# Nanobody variants against a STAS/SEC14 domain-containing protein

A glutamate projects from a helix of the target, a STAS/SEC14 domain-containing protein from Cytophagales, and the starting nanobody surrounds it with hydrogen bonds. All structures and binding changes described here are computed, and none is a laboratory measurement.

Target sequence: MLPALTTPYCEVYLHLGPAAALEMRWLSYVPSAEFRANVEQALALARRQPLLGWVADDRLLGAVRPRDLDWVLQTVLPAIEAAGVERFALLESQDAINRMTIAGMYEQALPARDFEVRQFMDNNVARAWATGHDQAL

Starting nanobody: QVQLQESGGGLVQPGGSLRLSCAASGFTFSVDIMSWVRQAPGEGREWVSAISDGGTYIYYADSVKGRFTIARDNVKNTLYLLMDSLKSDDTAVYYCARLSRNARRDTYEFIWGQGTQVTVSS

Computed backbone of the complex, before any changes:
């Protein structure tokens, strides 16, 4: 686990296993401008190497504004797919509104995307799946 | 104008089953996230289950997993909660809730039904 970015709102890590994964871990509610700025920095890191997985640790993430979720659907998810991501591991938000709105976004997004979304309760299990540890013969 | 009307509550013995329904009107049901929320006497509201607009993402609270099933019928504009293996702790008013997007405020807002009482008692 290699730390790649730390801000007041999130931590980004690069995980190296059979394949690489990027983890974005939210630390709190985040204002719209900071949400987008931190996501853009994570995407810039993702473009620098091939990734199998993306770990979205949304457990401490507060409600995200509807237009920011639209931006995620229309811009962020395609960019994650373009980085080669096939495995999207989600640790769901503890905030009920954010949990439901994010779930709706994934349902809308899944038919158009090449990656699989799975929910996890444990970071280590999510990281193992996202880095391809289950692909060992 | 009532947008959400719950029904199907009642008195049931422990281990029994109920099916709750929520009839929706006055909005486009098929594009909204729908949920069930319950409130026991003297307690706050607890999220029981939610279902996405396409019906493929489903949430259950740990306290009800394996016993409750949420479903939606986008043709009939109806939300369901199938409750099996009921326990006394399930006694509550059950509310249907619609998650509505307010484009002007750039927020999500809940619209609540009237509630239906479920009582599990021997």
């Amino acid at each position: 686990m290699l730390p790649a970015l730390t801000t007041p709102y999130c931590e980004v890590y690069l995980h190296l296993g059979p394949a690489a994964a990027l983890e974005m871990r939210w630390l709190s509610y985040v204002p719209s401008a900071e949400f987008r700025a931190n996501v853009e920095q994570a995407l810039a890191l993702a473009r620098r190497q091939p990734l199998l997985g993306w770990v979205a640790d949304d457990r401490l993430l507060g409600a995200v504004r509807p237009r920011d979720l639209d931006w995620v659907l229309q811009t962020v998810l395609p960019a994650i797919e373009a980085a080669g991501v096939e495995r999207f591991a989600l640790l769901e938000s503890q905030d009920a509104i954010n949990r439901m709105t994010i779930a709706g976004m994934y349902e809308q997004a899944l038919p158009a995307r090449d990656f699989e979304v799975r929910q996890f309760m444990d970071n280590n299990v999510a990281r193992a799946w996202a880095t391809g540890h289950d692909q060992a013969l | 104008q009532v947008q959400l009307q719950e029904s199907g509550g009642g008195l049931v013995q422990p281990g029994g089953s109920l099916r709750l329904s929520c009839a929706a009107s006055g909005f486009t049901f098929s594009v909204d996230i729908m949920s069930w929320v319950r409130q026991a006497p003297g307690e706050g509201r607890e999220w029981v289950s939610a279902i996405s607009d396409g019906g493929t993402y489903i949430y259950y609270a740990d306290s009800v997993k394996g016993r409750f099933t949420i479903a939606r019928d986008n043709v009939k504009n109806t939300l369901y909660l199938l409750m099996d293996s009921l326990k006394s702790d399930d006694t509550a008013v059950y509310y249907c809730a619609r998650l509505s997007r307010n484009a002007r405020r750039d927020t999500y807002e809940f619209i609540w039904g009237q509630g239906t009482q479920v009582t599990v008692s021997s």

Numbering runs sequentially along each chain and follows no antibody scheme. The glutamate, target E107, faces the binder's CDR2 loop. Target M100 lies against several nonpolar binder side chains, and CDR3 reaches target R65 through D70. Each candidate carries substitutions in the binder and is compared with its parent, the best design so far, called the reference.

## 1. A50L and G54Y

In CDR2, A50 rests against target M100, and the G54 backbone hydrogen-bonds to target E107. The candidate is predicted to bind worse. It has no reliable pose, and although either larger side chain might crowd the helix, their effects cannot be separated.

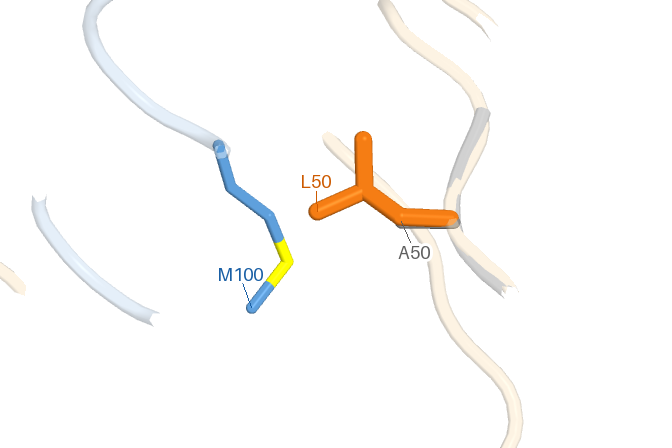
A50L near target M100, overlaid on the reference pose, with the old side chain gray, the new one orange and target residues blue. The close-ups each come from a single predicted structure, whose polar contacts are dashed; a bond that most other predictions lack is treated as absent in the text.

## 2. A103E

The backbone of binder A103, in CDR3, hydrogen-bonds to target R67. Computed binding goes up, and this candidate becomes the reference. Glutamate keeps that bond and adds no contact, so the gain may reflect general attraction to the nearby target arginines.

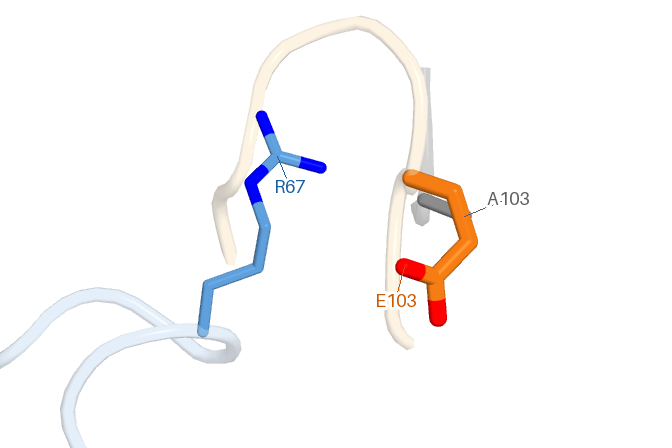
A103E beside target R67.

## 3. Y59F and Y108P

Y59 in CDR2 touches target R99, while Y108 in CDR3 covers target P66, L69 and T101. The result is a far poorer predicted binder that cannot be placed with confidence. Proline removes a broad ring and constrains the loop, a plausible cause, though Y59F may contribute.

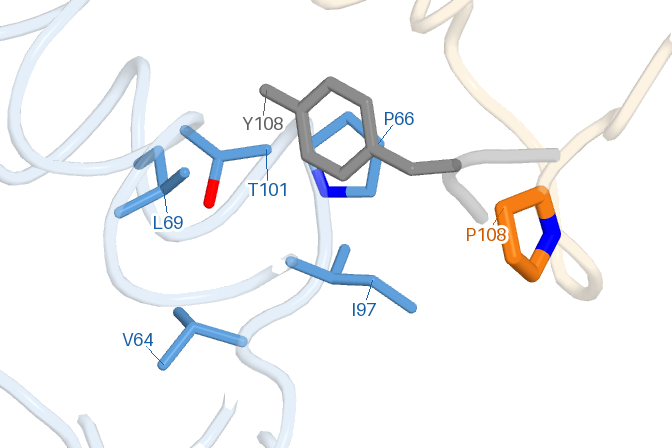
Y108P overlaid on the reference pose, near target P66, L69 and T101.

## 4. S52Y

S52 in CDR2 hydrogen-bonds to target E107. With tyrosine here, computed binding drops sharply. No dependable pose emerges, probably because the ring is too large for a position so close to the helix.

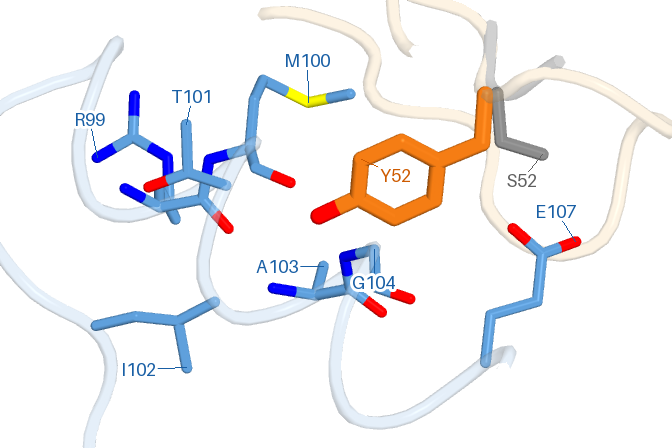
S52Y overlaid on the reference pose, near target M100, A103, G104 and E107.

## 5. R101Y and Y108N

In CDR3, R101 lies against target P66 and forms a salt bridge with D70, while binder Y108 contacts target P66, L69 and T101. This pair is predicted to bind far worse. The pose is uncertain, and losing the charge pair, the aromatic packing or both could be responsible.

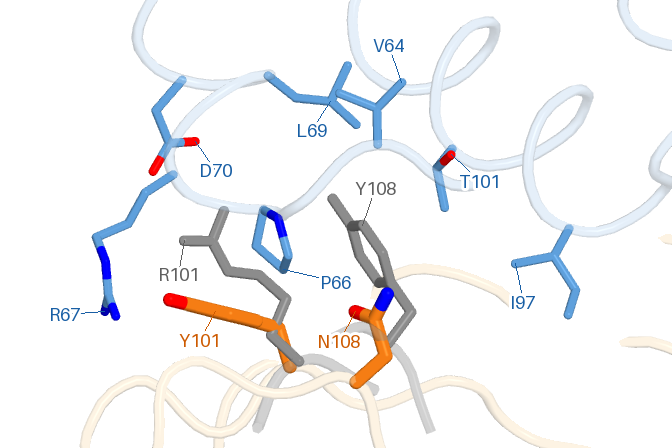
R101Y and Y108N overlaid on the reference pose, near target P66, L69, D70 and T101.

## 6. S52T and Y57F

In CDR2, S52 and the Y57 backbone hydrogen-bond to target E107, and Y57 also touches target A103. The candidate is a better predicted binder, and both substitutions carry forward.

T52 keeps its bond and gains contact with target A103, while F57 lies against target A103, Y106, E107 and Q119. Binder Y59 now reaches target A103 and hydrogen-bonds to E92, although framework W47 loses target A96. Adding a methyl and removing a hydroxyl may let the loop fit more closely, but neither change can be credited alone.

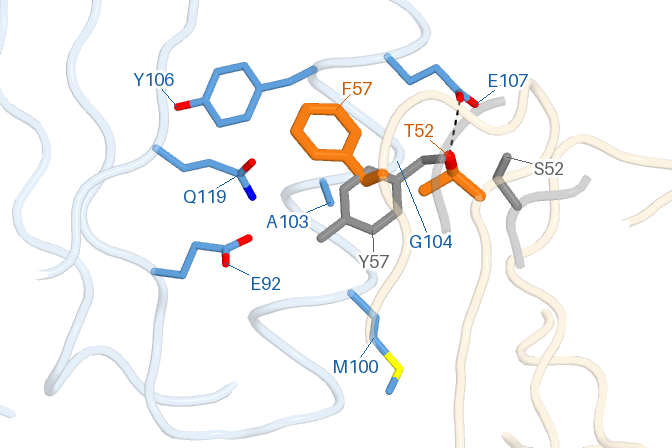
S52T and Y57F with target E92, A103, Y106, E107 and Q119.

## 7. T52N

Binder T52 touches target A103 and hydrogen-bonds to E107. Asparagine sends computed binding down steeply. It makes no stable target contact, and the backbones of binder D53, G55 and T56 lose their bonds to E107. A small hydroxyl side chain therefore seems to hold the loop in shape around the glutamate.

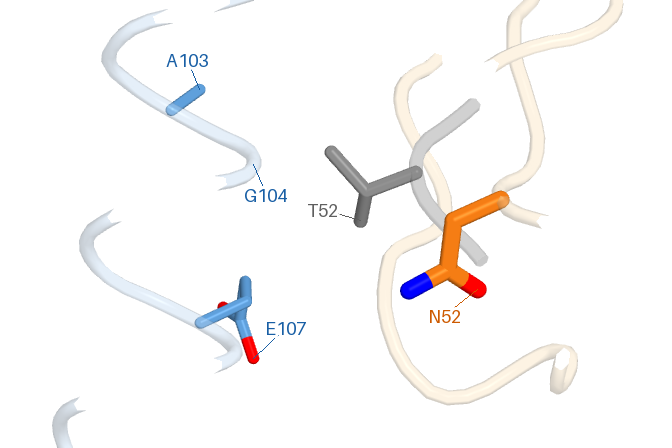
T52N with target A103, G104 and E107.

## 8. I33G and D53S

I33 in CDR1 contacts target M100, and the D53 backbone in CDR2 bonds to target E107. The candidate is predicted to bind better and becomes the reference.

S53 keeps the backbone bond and adds a side-chain bond to E107. G33 only grazes target M100, which binder L99 now contacts. Replacing a negative charge beside the glutamate with a hydrogen-bond donor is a likely benefit, though the share due to I33G is unknown.

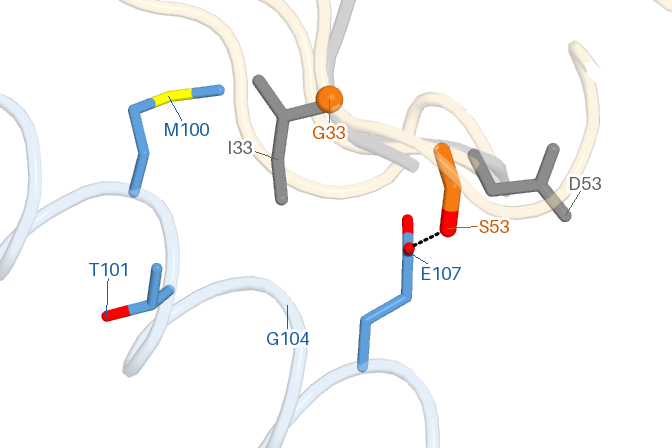
I33G and D53S with target M100, T101, G104 and E107.

## 9. F57H and Y59R

Binder F57 covers target A103, Y106, E107 and Q119, while binder Y59 bonds to target E92 and lies along R99, M100 and A103. Computed binding falls a long way. H57 keeps target A103 and hydrogen-bonds to E92 and Q119, and binder R59 makes only a salt bridge with target E92. These polar contacts apparently cannot replace the lost aromatic packing.

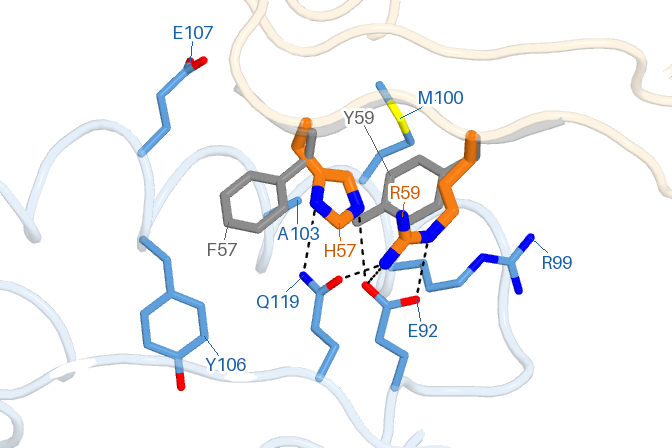
F57H and Y59R with target E92, R99, A103, Y106 and Q119.

## 10. A50S and T107V

Binder A50 contacts target M100, and T107 in CDR3 brushes target P66. Computed binding is essentially unchanged, so the reference stays. S50 still meets M100, and V107 only skims target R65 and P66. Both roughly preserve size, which may explain the tolerance.

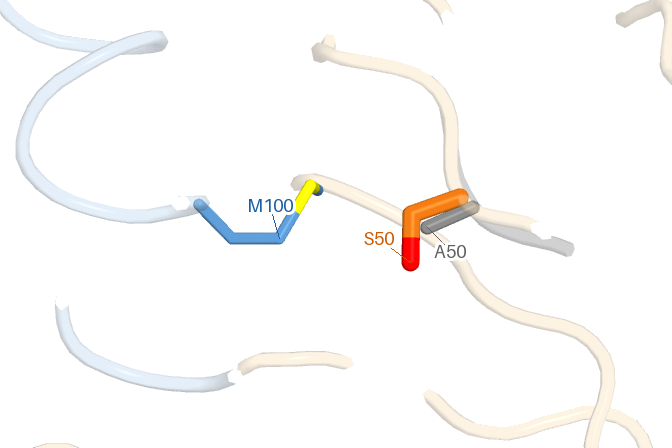
A50S beside target M100.

## 11. A50L and D106V

Binder A50 sits against target M100. D106 in CDR3 contacts target R65 and R67, forming a salt bridge with R67 and a hydrogen bond to its backbone. The candidate is a much poorer predicted binder.

L50 still touches M100, but V106 retains only packing against R67, and binder E103 loses its bond to that arginine. The missing polar contacts may loosen CDR3, and the bulk of leucine could add to the cost.

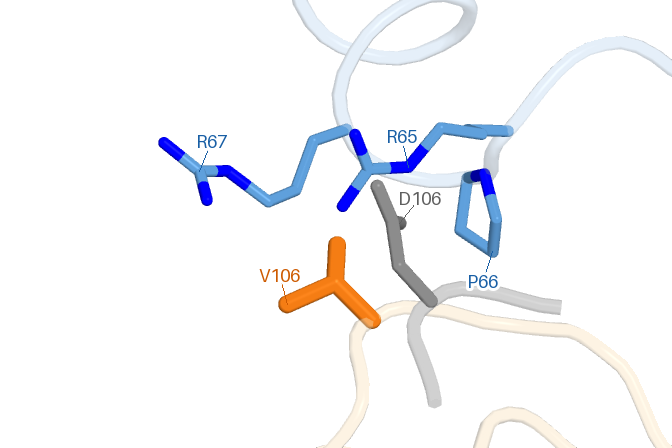
D106V with target R65, P66 and R67.

## 12. G33K and D106N

Binder G33 scarcely reaches target M100, while binder D106 engages target R65 and R67. Together the substitutions are predicted to bind worse. K33 contacts target M100 and T101, and N106 keeps all the aspartate's contacts except the salt bridge. This pair alone cannot distinguish the cost of that loss from that of a charge beside methionine.

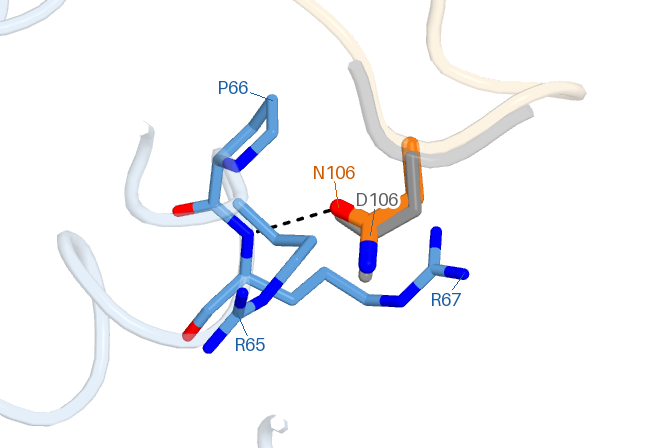
D106N with target R65, P66 and R67.

## 13. Y59E and L99F

Binder Y59 spans target E92, R99, M100 and A103, and L99 in CDR3 touches target M100 and T101. Computed binding goes down by a wide margin. E59 forms a salt bridge with target R99 but loses its other partners, while F99 adds target I97. Losing the tyrosine ring is a plausible cause, though phenylalanine may also crowd the interface.

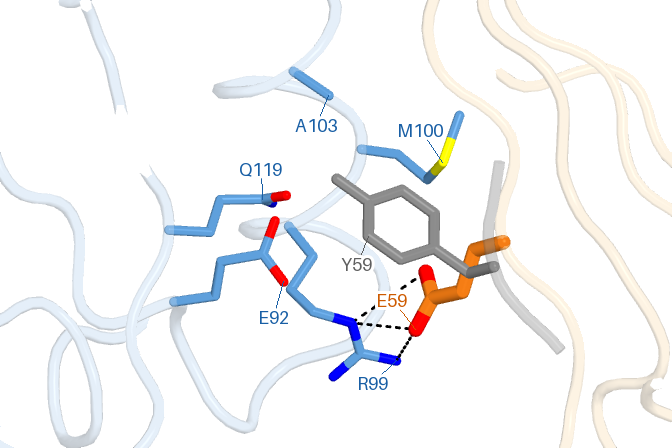
Y59E with target E92, R99, M100 and A103.

## 14. D106N

This candidate changes only binder D106, the salt-bridge partner of target R67. It is predicted to bind about as well as the reference, which is retained. N106 still contacts target R65 and R67 and bonds to the R67 backbone. The salt bridge thus appears dispensable, pointing to G33K as the likely liability in candidate 12.

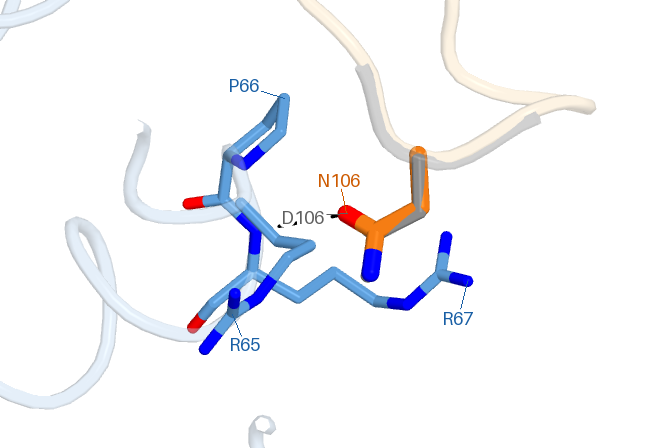
D106N beside target R65, P66 and R67.

## 15. G55P

The G55 backbone in CDR2 hydrogen-bonds to target E107. Proline gives a poorer predicted binder. P55 makes only glancing contact with the glutamate, probably because proline has no backbone NH to donate.

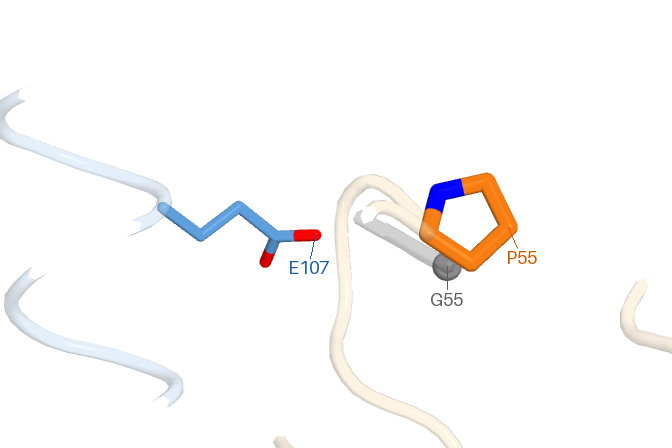
G55P beside target E107.

## 16. D106I

Binder D106 touches target R65 and holds both the side chain and backbone of R67. With isoleucine, the nanobody is predicted to bind far worse. I106 contacts only R65, and binder E103 again loses its bond to R67. Comparison with asparagine and valine suggests that the hydrogen bond to the target backbone is what matters here.

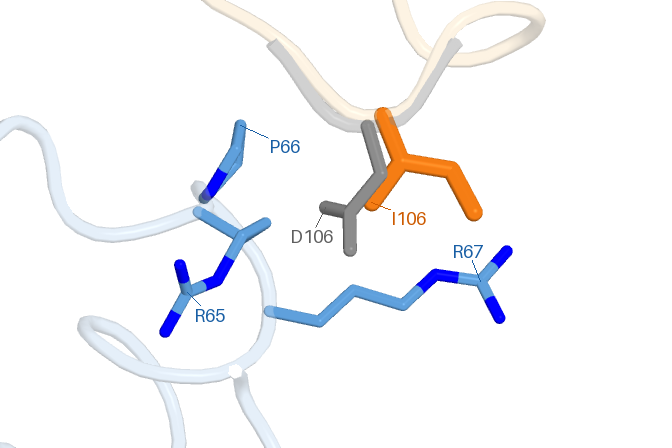
D106I with target R65, P66 and R67.

## 17. T56L and F110L

T56 in CDR2 lies against target E107 and bonds to it through both backbone and side chain, while F110 in CDR3 touches target I97. Computed binding rises, making this candidate the reference.

L56 keeps the packing and backbone bond but gives up the side-chain bond. Binder L110 still meets target I97, and binder T52 gains target M100. These small shifts do not clearly explain the improvement.

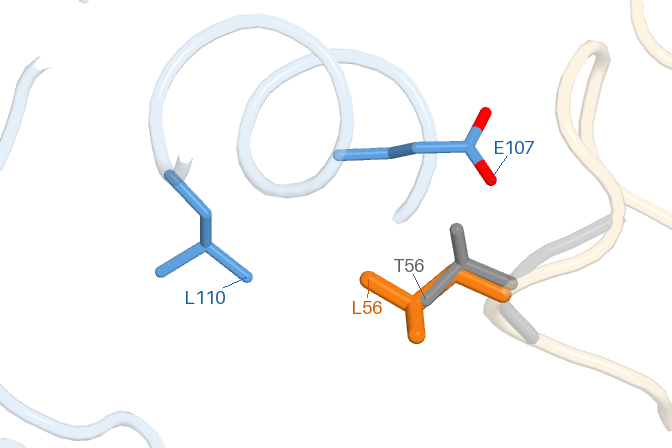
T56L with target E107 and target L110.

## 18. T52K and F57N

Binder T52 contacts target M100 and A103 and bonds to E107, while binder F57 covers target A103, Y106, E107 and Q119. The candidate is a far poorer predicted binder, with no trustworthy pose. Lysine is probably too long for position 52, and asparagine offers little of the ring's packing surface.

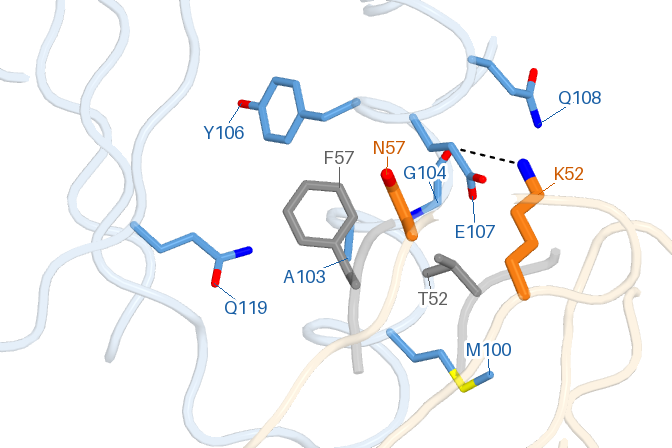
T52K and F57N overlaid on the reference pose, near target M100, A103, Y106, E107 and Q119.

## The final design and what the predictions favor

Candidate 17 ranks best overall and is predicted to bind far better than the start, with a confidently modelled interface. It carries I33G, S52T, D53S, T56L, Y57F, A103E and F110L.

Final sequence: QVQLQESGGGLVQPGGSLRLSCAASGFTFSVDGMSWVRQAPGEGREWVSAITSGGLFIYYADSVKGRFTIARDNVKNTLYLLMDSLKSDDTAVYYCARLSRNERRDTYELIWGQGTQVTVSS

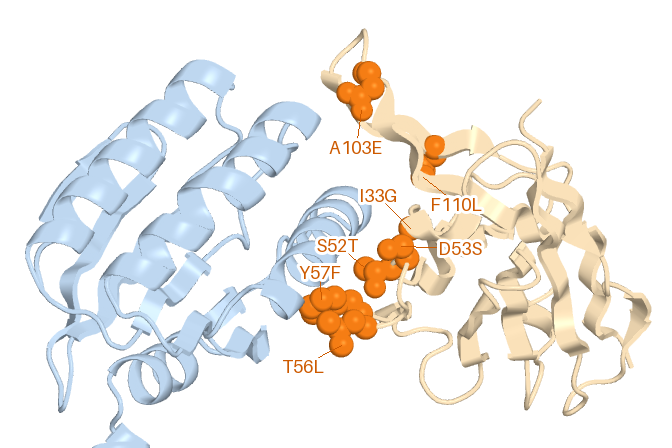
The final complex, with the target pale blue, the binder pale orange and side chains that differ from the start as orange spheres.

The predictions favor a CDR2 loop that surrounds target E107 with backbone hydrogen bonds from binder positions 53 to 56, supported by small hydroxyl side chains at 52 and 53 and glycines at 54 and 55. Beside it, phenylalanine at 57 and tyrosine at 59 cover the target helix. Around target M100, the preferred binder has a small residue at 50, leucine at 99 and no lysine at 33.

In CDR3, the predictions favor aspartate or asparagine at 106 to bond with the backbone of target R67, and glutamate at 103. Binder R101 and Y108 are best retained against the patch around target P66, although they are altered only in double substitutions.

The binder changes to avoid are larger side chains than threonine at 52, proline at 55, branched nonpolar residues at 106, and polar or charged replacements for the rings at 57, 59 and 108, even where a new salt bridge is predicted.